The target is a glutathione transferase from Protostomia, possibly a single domain of it.

Target sequence: MEYKFYYFPGRGLGEIARQIFALAGVHYEDIRVTQDKWPEIKPLMPFEQMPVLEVDGQQIPQSLAIARYLARKYGILI

Starting nanobody, numbered sequentially along the chain: DVQLVESGGGLVQPGGSLRLSCAASESIFRNNNMAWYRQGPGEQRELVAVIIIIDEESYADSVKGRFTISRDNAKNMVYLLMSNLRPEDTAVYYCNRLRGGPWGQGTQVTVSS

Co-folded model of the target and the binder:
């Protein structure tokens, strides 16, 4: 599995997914999109929103859906 | 080769409901996150709803609480249940994988009194 996680540099809505990755011991690429870069990235994101998790090239949008996906895959109660 | 067939559109009054269906080829459906898009007159195609392969759902803000996406993995089918329809929901609706293409013909939904 190749994971790319897109979000702003702050903790915010991205923290739940980052914590699940850490608990599961799963490597991921943490792509921190700065505010000055967001206009270029926004049209590429589903719903023009972050966070987005890319799993082997397939996007999963929205923080709750990402958290539920990771929790179910790695057997973590959330 | 038929890849995507959308159906279930029609003319409905505001506040009404429709259920859209999508028959997808196995090559498009299998192991892919699936989505519904729509394209209104003079507009770009926009993402409306996503269902990932483990049946978790995501929605555009404009349709949350009104639309429900679902999938039948045995039949390679995707559905969109639309309720409390509004005139601004008028569009051609398309299904595809989330990073979509090729496209089917879509199904027209018209919400008008």
């Amino acid at each position: 599995m190749e994971y790319k996680f897109y979000y702003f540099p702050g903790r915010g809505l991205g923290e739940i997914a980052r914590q699940i990755f850490a608990l599961a011991g799963v490597h991921y690429e943490d792509i921190r999109v700065t505010q000055d870069k967001w206009p270029e990235i926004k049209p590429l994101m589903p719903f023009e929103q972050m966070p987005v998790l890319e799993v082997d090239g397939q996007q999963i949008p929205q923080s709750l859906a990402i958290a539920r996906y990771l929790a179910r895959k790695y057997g973590i109660l959330i | 080769d038929v890849q995507l067939v959308e159906s279930g559109g029609g003319l409905v009054q505001p506040g009404g409901s429709l259920r859209l269906s999508c028959a997808a080829s196995e090559s498009i459906f299998r192991n892919n996150n699936m989505a519904w898009y729509r394209q209104g007159p003079g507009e770009q195609r926009e993402l409306v709803a996503v269902i990932i392969i483990i049946d978790e759902e995501s929605y555009a803000d404009s349709v949350k609480g009104r639309f429900t996406i679902s999938r039948d993995n045995a039949k390679n089918m995707v559905y969109l249940l639309m309720s409390n329809l509004r005139p601004e929901d008028t569009a051609v609706y398309y299904c595809n994988r989330l990073r979509g293409g090729p496209w089917g013909q879509g199904t027209q939904v018209t919400v008008s009194s």

All structures and binding effects here were predicted from modelled interfaces, and none was measured.

## Mutant 1

Tyr59Lys in CDR2 and Leu98Phe in CDR3 were made on the starting nanobody, the first reference. Tyr59 had hydrogen-bonded through its backbone to target Gln62, and Leu98 had rested against target Pro46 and Gln59. The pair was predicted to destabilize the complex severely and was dropped. No reliable binding mode emerged. A rigid ring may have fitted poorly in place of leucine, but the lysine could also have been responsible.

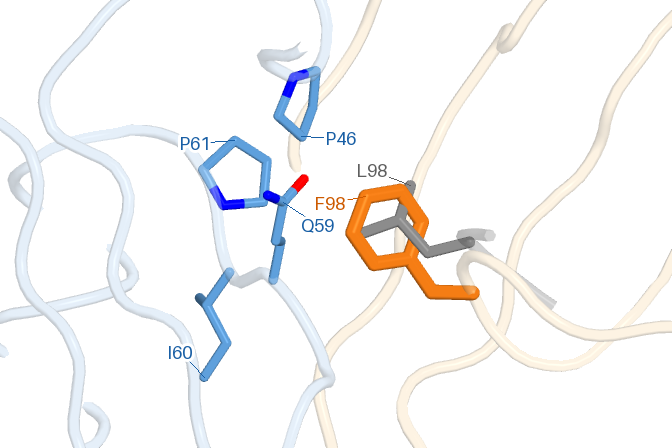
Leu98Phe with target Pro46, Gln59, Ile60 and Pro61, showing the old side chain in gray, the new one in orange and the target in blue. In every panel, a dashed line is a polar contact in that particular model; only those that persist from model to model count as bonds in the text.

## Mutant 2

Asn32Ser in CDR1 was combined with Glu56Tyr in CDR2. Asn32 had hydrogen-bonded to target Gln58, while Glu56 had formed salt bridges with target Arg68 and Arg72. It seemed that these substitutions left predicted affinity far lower, so the reference stood. The binder could not be placed with confidence. Removing a negative charge beside two arginines was a plausible cause, though not separable from shortening residue 32.

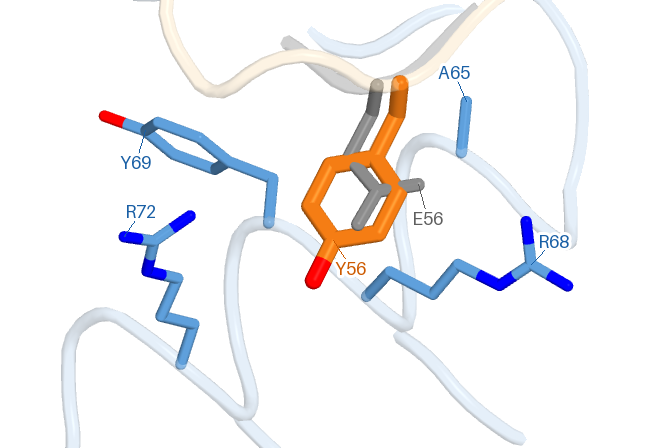
Glu56Tyr with target Ala65, Arg68, Tyr69 and Arg72.

## Mutant 3

Two changes were made to the binder, Ile54Val in CDR2 and Leu98Phe. Ile54 had lain against target Tyr69 and made a backbone hydrogen bond to target Arg72, and Leu98 had contacted target Pro46 and Gln59. The outcome for predicted binding was a steep decline, and neither was kept. Again the pose was uncertain. Suspicion fell on Phe98, shared with mutant 1, since valine removed only one carbon.

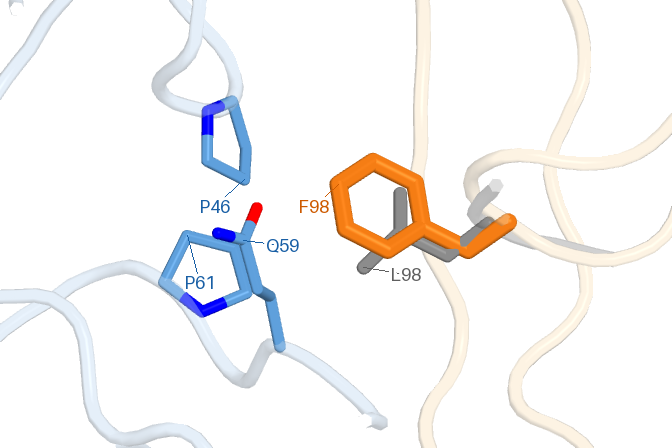
Leu98Phe with target Pro46, Gln59 and Pro61.

## Mutant 4

Ile52Val and Ser58Phe both lay in CDR2. Ile52 had touched target Ile60 and Tyr69, while Ser58 had sat against target Phe47 and Gln62 and hydrogen-bonded to the backbone of target Pro61. With both, computed binding came out much weaker than for the reference, which was retained. There was no dependable structure to inspect. Crowding by phenylalanine in a serine-sized space seemed likelier than harm from the valine.

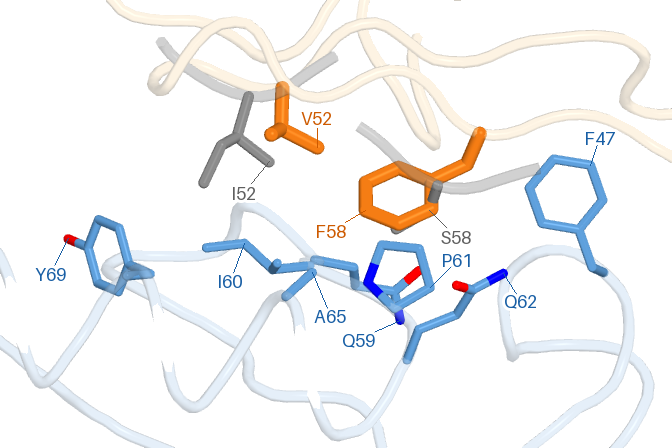
Ser58Phe and Ile52Val with target Phe47, Ile60, Pro61, Gln62 and Tyr69.

## Mutant 5

Ser58Gly was paired with Arg99Asn in CDR3. Ser58 had contacted target Phe47, Pro61 and Gln62. Arg99 had made three target contacts: a salt bridge to Glu54, a hydrogen bond to the Gly57 backbone and packing against Gln59. Our model estimated that binding was essentially unchanged, and the reference stayed. Gly58 only grazed target Phe47 and Gln62, and Asn99 hydrogen-bonded to target Gln59. Apparently neither the serine hydroxyl nor the arginine's charge was essential.

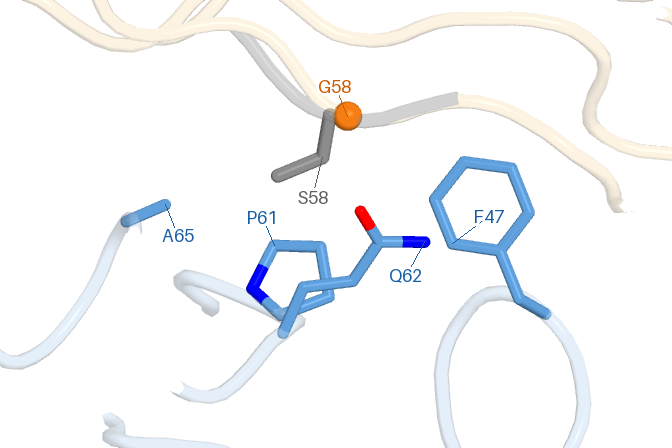
Ser58Gly with target Phe47, Pro61, Gln62 and Ala65.

## Mutant 6

Ile52Thr and Glu57Val were made in CDR2, where Ile52 had met target Ile60 and Tyr69 and Glu57 had only brushed target Ala65. They left the predicted stability of the complex about the same and were not adopted. Thr52 kept the Ile60 contact, Val57 stayed peripheral, and binder Glu56 gained contact with target Tyr69. Threonine, branched like isoleucine, probably preserved enough of the packing.

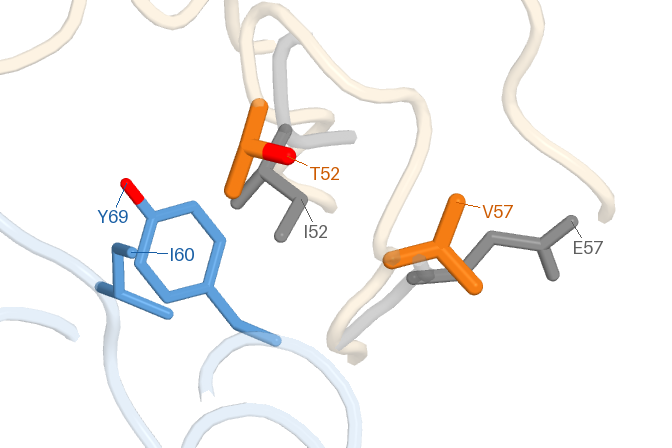
Ile52Thr and Glu57Val with target Ile60 and Tyr69.

## Mutant 7

Ser58Asp and Leu98Met replaced the serine beside target Phe47, Pro61 and Gln62 and the leucine on target Pro46 and Gln59. Predicted affinity appeared to end up far lower, and both were discarded. No convincing pose was found. Aspartate may have buried a charge next to a backbone carbonyl, or unbranched methionine may have filled the leucine's space poorly.

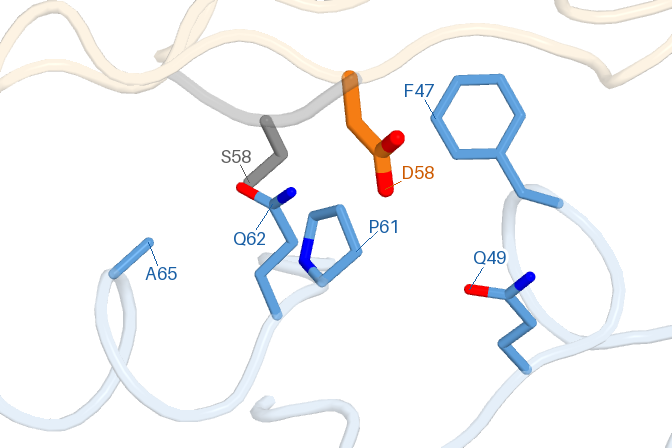
Ser58Asp with target Phe47, Gln49, Pro61, Gln62 and Ala65.

## Mutant 8

The binder received Ser58Ala and Arg99Gly. Ser58 had hydrogen-bonded to target Pro61 and touched target Phe47 and Gln62, while Arg99 had engaged target Glu54, Gly57 and Gln59. The result for predicted binding was a large improvement, and this mutant became the reference.

Ala58 still packed against Phe47 and Gln62, Gly99 made no persistent contact, and binder Asn32 lost its hydrogen bond to target Gln58. These losses did not explain the gain. A methyl group may have suited the partly nonpolar site better than serine or glycine, or Gly99 may have relaxed CDR3, but neither substitution was tested alone.

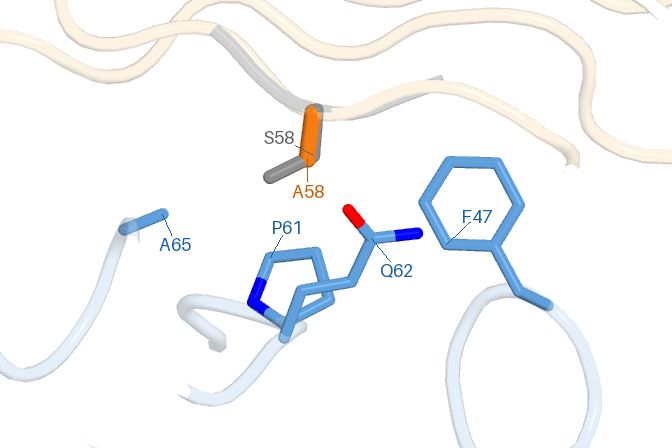
Ser58Ala with target Phe47, Pro61, Gln62 and Ala65.

## Mutant 9

Asn31Ser in CDR1 accompanied Glu56Asp. In the new reference, the Asn31 backbone had hydrogen-bonded to target Gln58, and Glu56 had lain along target Arg68 while pairing with target Arg72. With these substitutions, modelled binding came out far weaker, and they were set aside.

Ser31 kept the backbone bond, but Asp56 paired with Arg68 instead. Binder Ile54 lost its bond to Arg72, and binder Ile52 lost target Tyr69. The shorter acid may have shifted CDR2 along the target helix, although the serine was not cleared.

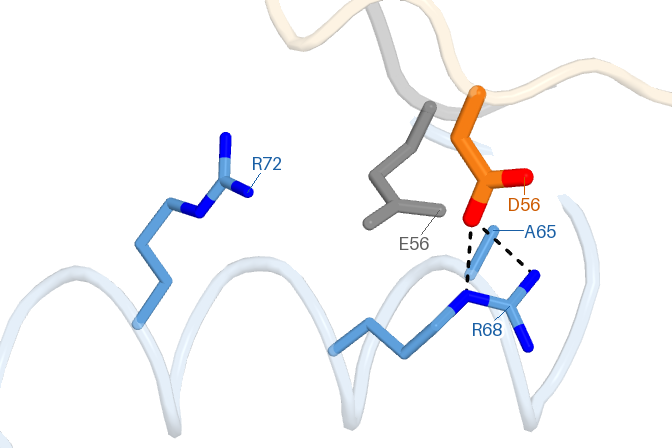
Glu56Asp with target Ala65, Arg68 and Arg72.

## Mutant 10

Ile54Thr was made alone, at the residue that had packed against target Tyr69 and bonded through its backbone to target Arg72. Our model estimated that it boosted binding, and it was carried forward. Thr54 kept the backbone bond but gave up the packing. Binder Glu56 shifted its packing from target Arg68 to Tyr69, which binder Ile52 no longer touched. A smaller, more polar residue probably suited this position beside an arginine and may have let the loop settle.

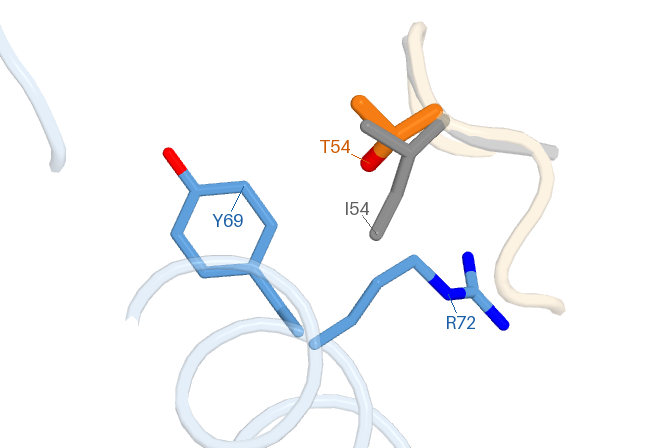
Ile54Thr with target Tyr69 and Arg72.

## Mutant 11

Leu98Trp altered only the CDR3 contact with target Pro46 and Gln59. It was predicted to destabilize the complex greatly and was rejected. The binder had no well-defined placement. This isolated position 98 and suggested that a large ring did not fit there, in keeping with both phenylalanine mutants.

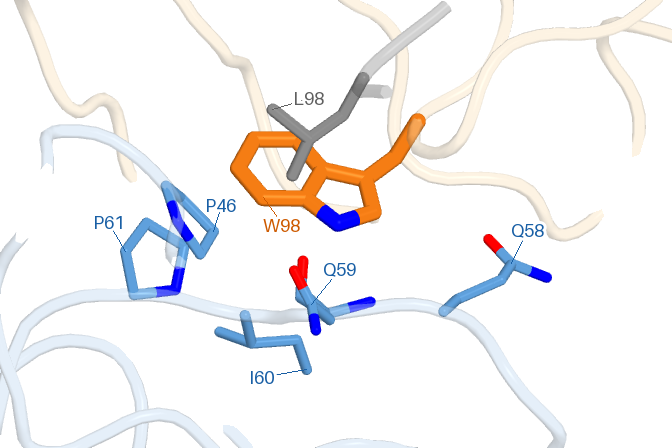
Leu98Trp with target Pro46, Gln58, Gln59, Ile60 and Pro61.

## Mutant 12

Thr54Ser and Glu56Asp shortened two CDR2 residues. Both had bonded to target Arg72, Thr54 by its backbone and Glu56 by a salt bridge, and Glu56 had also packed against target Ala65 and Tyr69. Together they seemed to leave predicted affinity lower, so the reference held.

Ser54 lost the hydrogen bond, and Asp56 kept the salt bridge without the packing. Binder Ile52 regained target Tyr69. Charge alone appeared insufficient at position 56, as in mutant 9, though losing the threonine methyl may also have mattered.

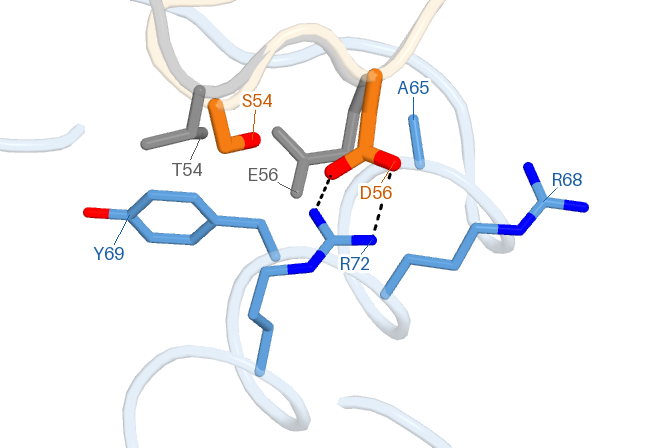
Glu56Asp and Thr54Ser with target Ala65, Arg68, Tyr69 and Arg72.

## Mutant 13

A single change, Leu98Thr, replaced the leucine lying on target Pro46 and Gln59. Predicted binding declined sharply, and leucine was retained. Thr98 lost both contacts and merely skimmed target Gln58. Binder Glu56 picked up target Arg68, but binder Asn33 lost its hydrogen bond to the Gln59 backbone. With a smaller residue faring as badly as larger ones, the site appeared to need leucine's particular shape.

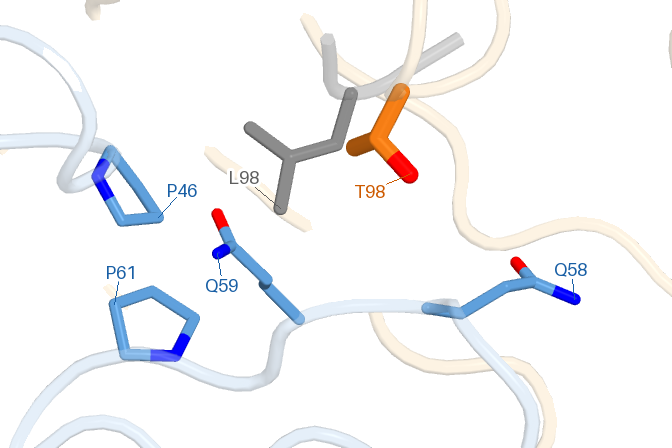
Leu98Thr with target Pro46, Gln58, Gln59 and Pro61.

## Mutant 14

Asn33Leu in CDR1 was joined with Leu98Val. Asn33 had hydrogen-bonded to a target strand, through its backbone to Gln58 and through its side chain to the Gln59 backbone. Leu98 had touched target Gln59 and Pro46. With the pair, computed binding came out far below the reference, which stayed in place. No trustworthy pose remained. Either could have been responsible, since a leucine side chain cannot hydrogen-bond and valine has the short reach of threonine.

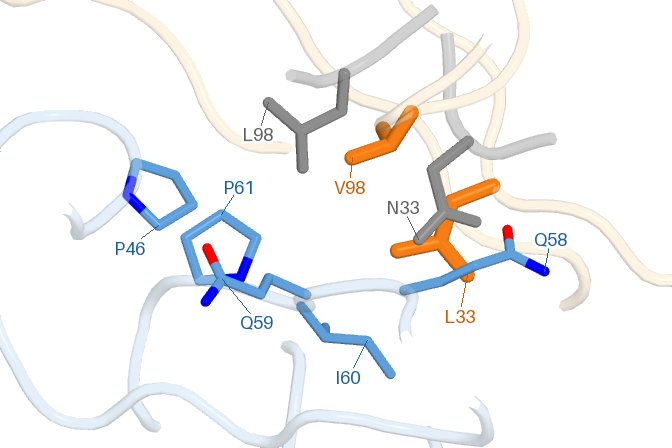
Asn33Leu and Leu98Val with target Pro46, Gln58, Gln59, Ile60 and Pro61.

## Mutant 15

Asn31Tyr changed a residue that had held target Gln58 only through its backbone. Our model estimated no real change in binding, and the substitution was not taken up. Tyr31 made only glancing contact with Gln58, while binder Asn32 recovered its hydrogen bond to that residue. One bond may have compensated for the other, with side chain 31 contributing little.

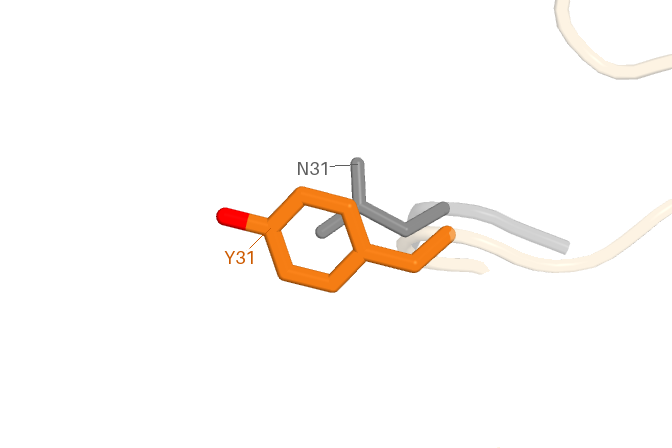
Asn31Tyr, with no target residue near enough to be drawn.

## Mutant 16

Ile52Pro replaced the CDR2 residue that had rested on target Ile60. It was predicted to destabilize the complex markedly and was dropped. Pro52 still touched Ile60, binder Thr54 gained target Tyr69, and the hydrogen bond to target Gln58 passed from binder Asn31 to Asn32. These small shifts did not account for the loss. Proline, which restricts the backbone and lacks an amide hydrogen, may have strained CDR2.

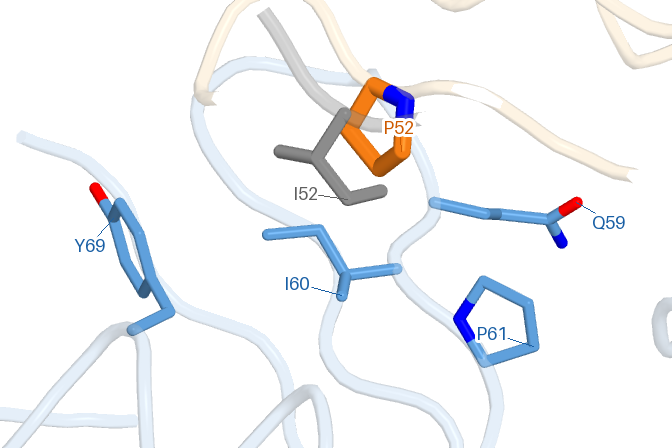
Ile52Pro with target Gln59, Ile60, Pro61 and Tyr69.

## Mutant 17

Ile52Val was combined with Tyr59Met. Ile52 had contacted target Ile60, and the Tyr59 backbone had hydrogen-bonded to target Gln62. The pair seemed to leave predicted affinity higher, and the mutant became the reference.

Both contacts survived, and three were added: binder Asn32 to target Gln58, binder Glu56 to target Arg68, and binder Ala58 to target Pro61. Slimmer side chains may have let CDR2 sit closer, though neither could be credited alone. Valine's tolerance here pointed further to Phe58 as the problem in mutant 4.

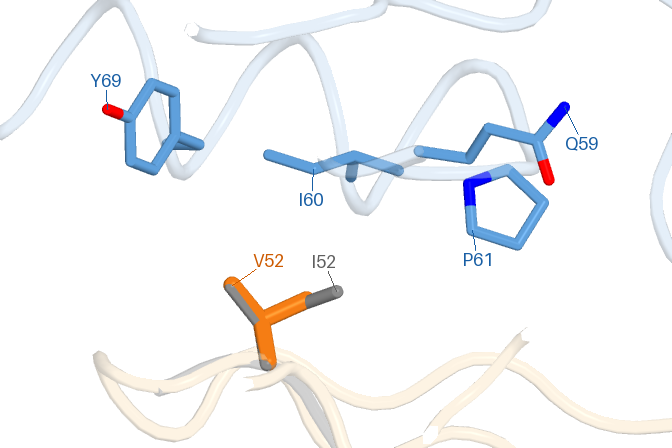
Ile52Val with target Gln59, Ile60, Pro61 and Tyr69.

## Mutant 18

One change was made, Asn33Ile, at the residue that had hydrogen-bonded to target Gln58 and the target Gln59 backbone. The predicted outcome was a large decline in binding, and asparagine was kept.

Ile33 retained the backbone bond and packed against target Gln58 and Ile60, and binder Val52 gained target Tyr69. However, the side-chain bond to Gln59 disappeared, binder Asn32 released Gln58, and binder Leu98 lost target Pro46 and Gln59. Nonpolar packing apparently could not replace a polar anchor that also helped seat CDR3.

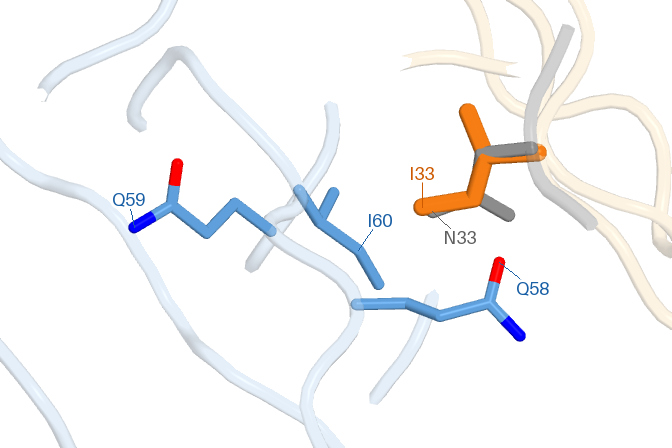
Asn33Ile with target Gln58, Gln59 and Ile60.

## The final design

Mutant 17 was the best overall, carrying Ile52Val, Ile54Thr, Ser58Ala, Tyr59Met and Arg99Gly. It had a confidently modelled interface and was predicted to bind far better than the starting nanobody.

Final sequence: DVQLVESGGGLVQPGGSLRLSCAASESIFRNNNMAWYRQGPGEQRELVAVIVITDEEAMADSVKGRFTISRDNAKNMVYLLMSNLRPEDTAVYYCNRLGGGPWGQGTQVTVSS

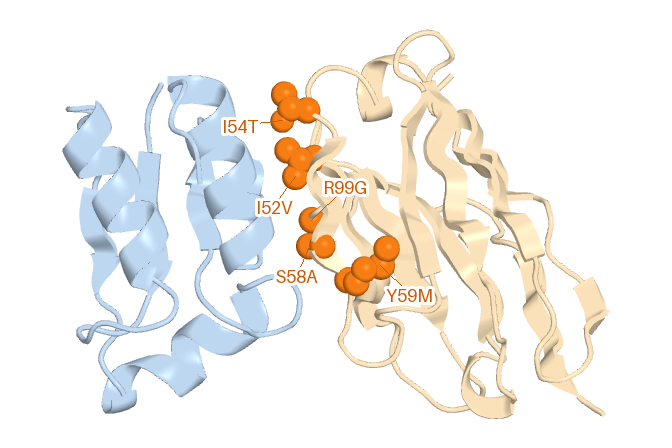
The whole final complex, with the target in pale blue, the binder in pale orange and side chains that differ from the start as orange spheres.

## What the predictions favored

The clearest preferences lay around the target strand from Gln58 to Pro61. The predictions favored asparagine at binder position 33, bonding to the Gln59 backbone, and leucine at 98, against target Pro46 and Gln59. Every mutant that replaced either fared far worse, with single substitutions confirming both positions.

On the target helix bearing Arg68, Tyr69 and Arg72, they favored threonine over isoleucine at binder position 54 and a glutamate at 56, long enough both to pack and to form a salt bridge. Aspartate and tyrosine at 56 appeared only in poorer double mutants.

Between these sites, small residues did best: valine at binder position 52 against target Ile60, and alanine at 58 beside target Pro61 and Gln62. The predictions argued against proline at 52 and, less directly, against bulk or charge at 58. Binder Leu47, Val50 and Ala60 covered target Phe47 but were never varied. Binder position 59 bonded through its backbone and accepted methionine, positions 31 and 57 looked tolerant, and the salt bridge from binder Arg99 appeared dispensable.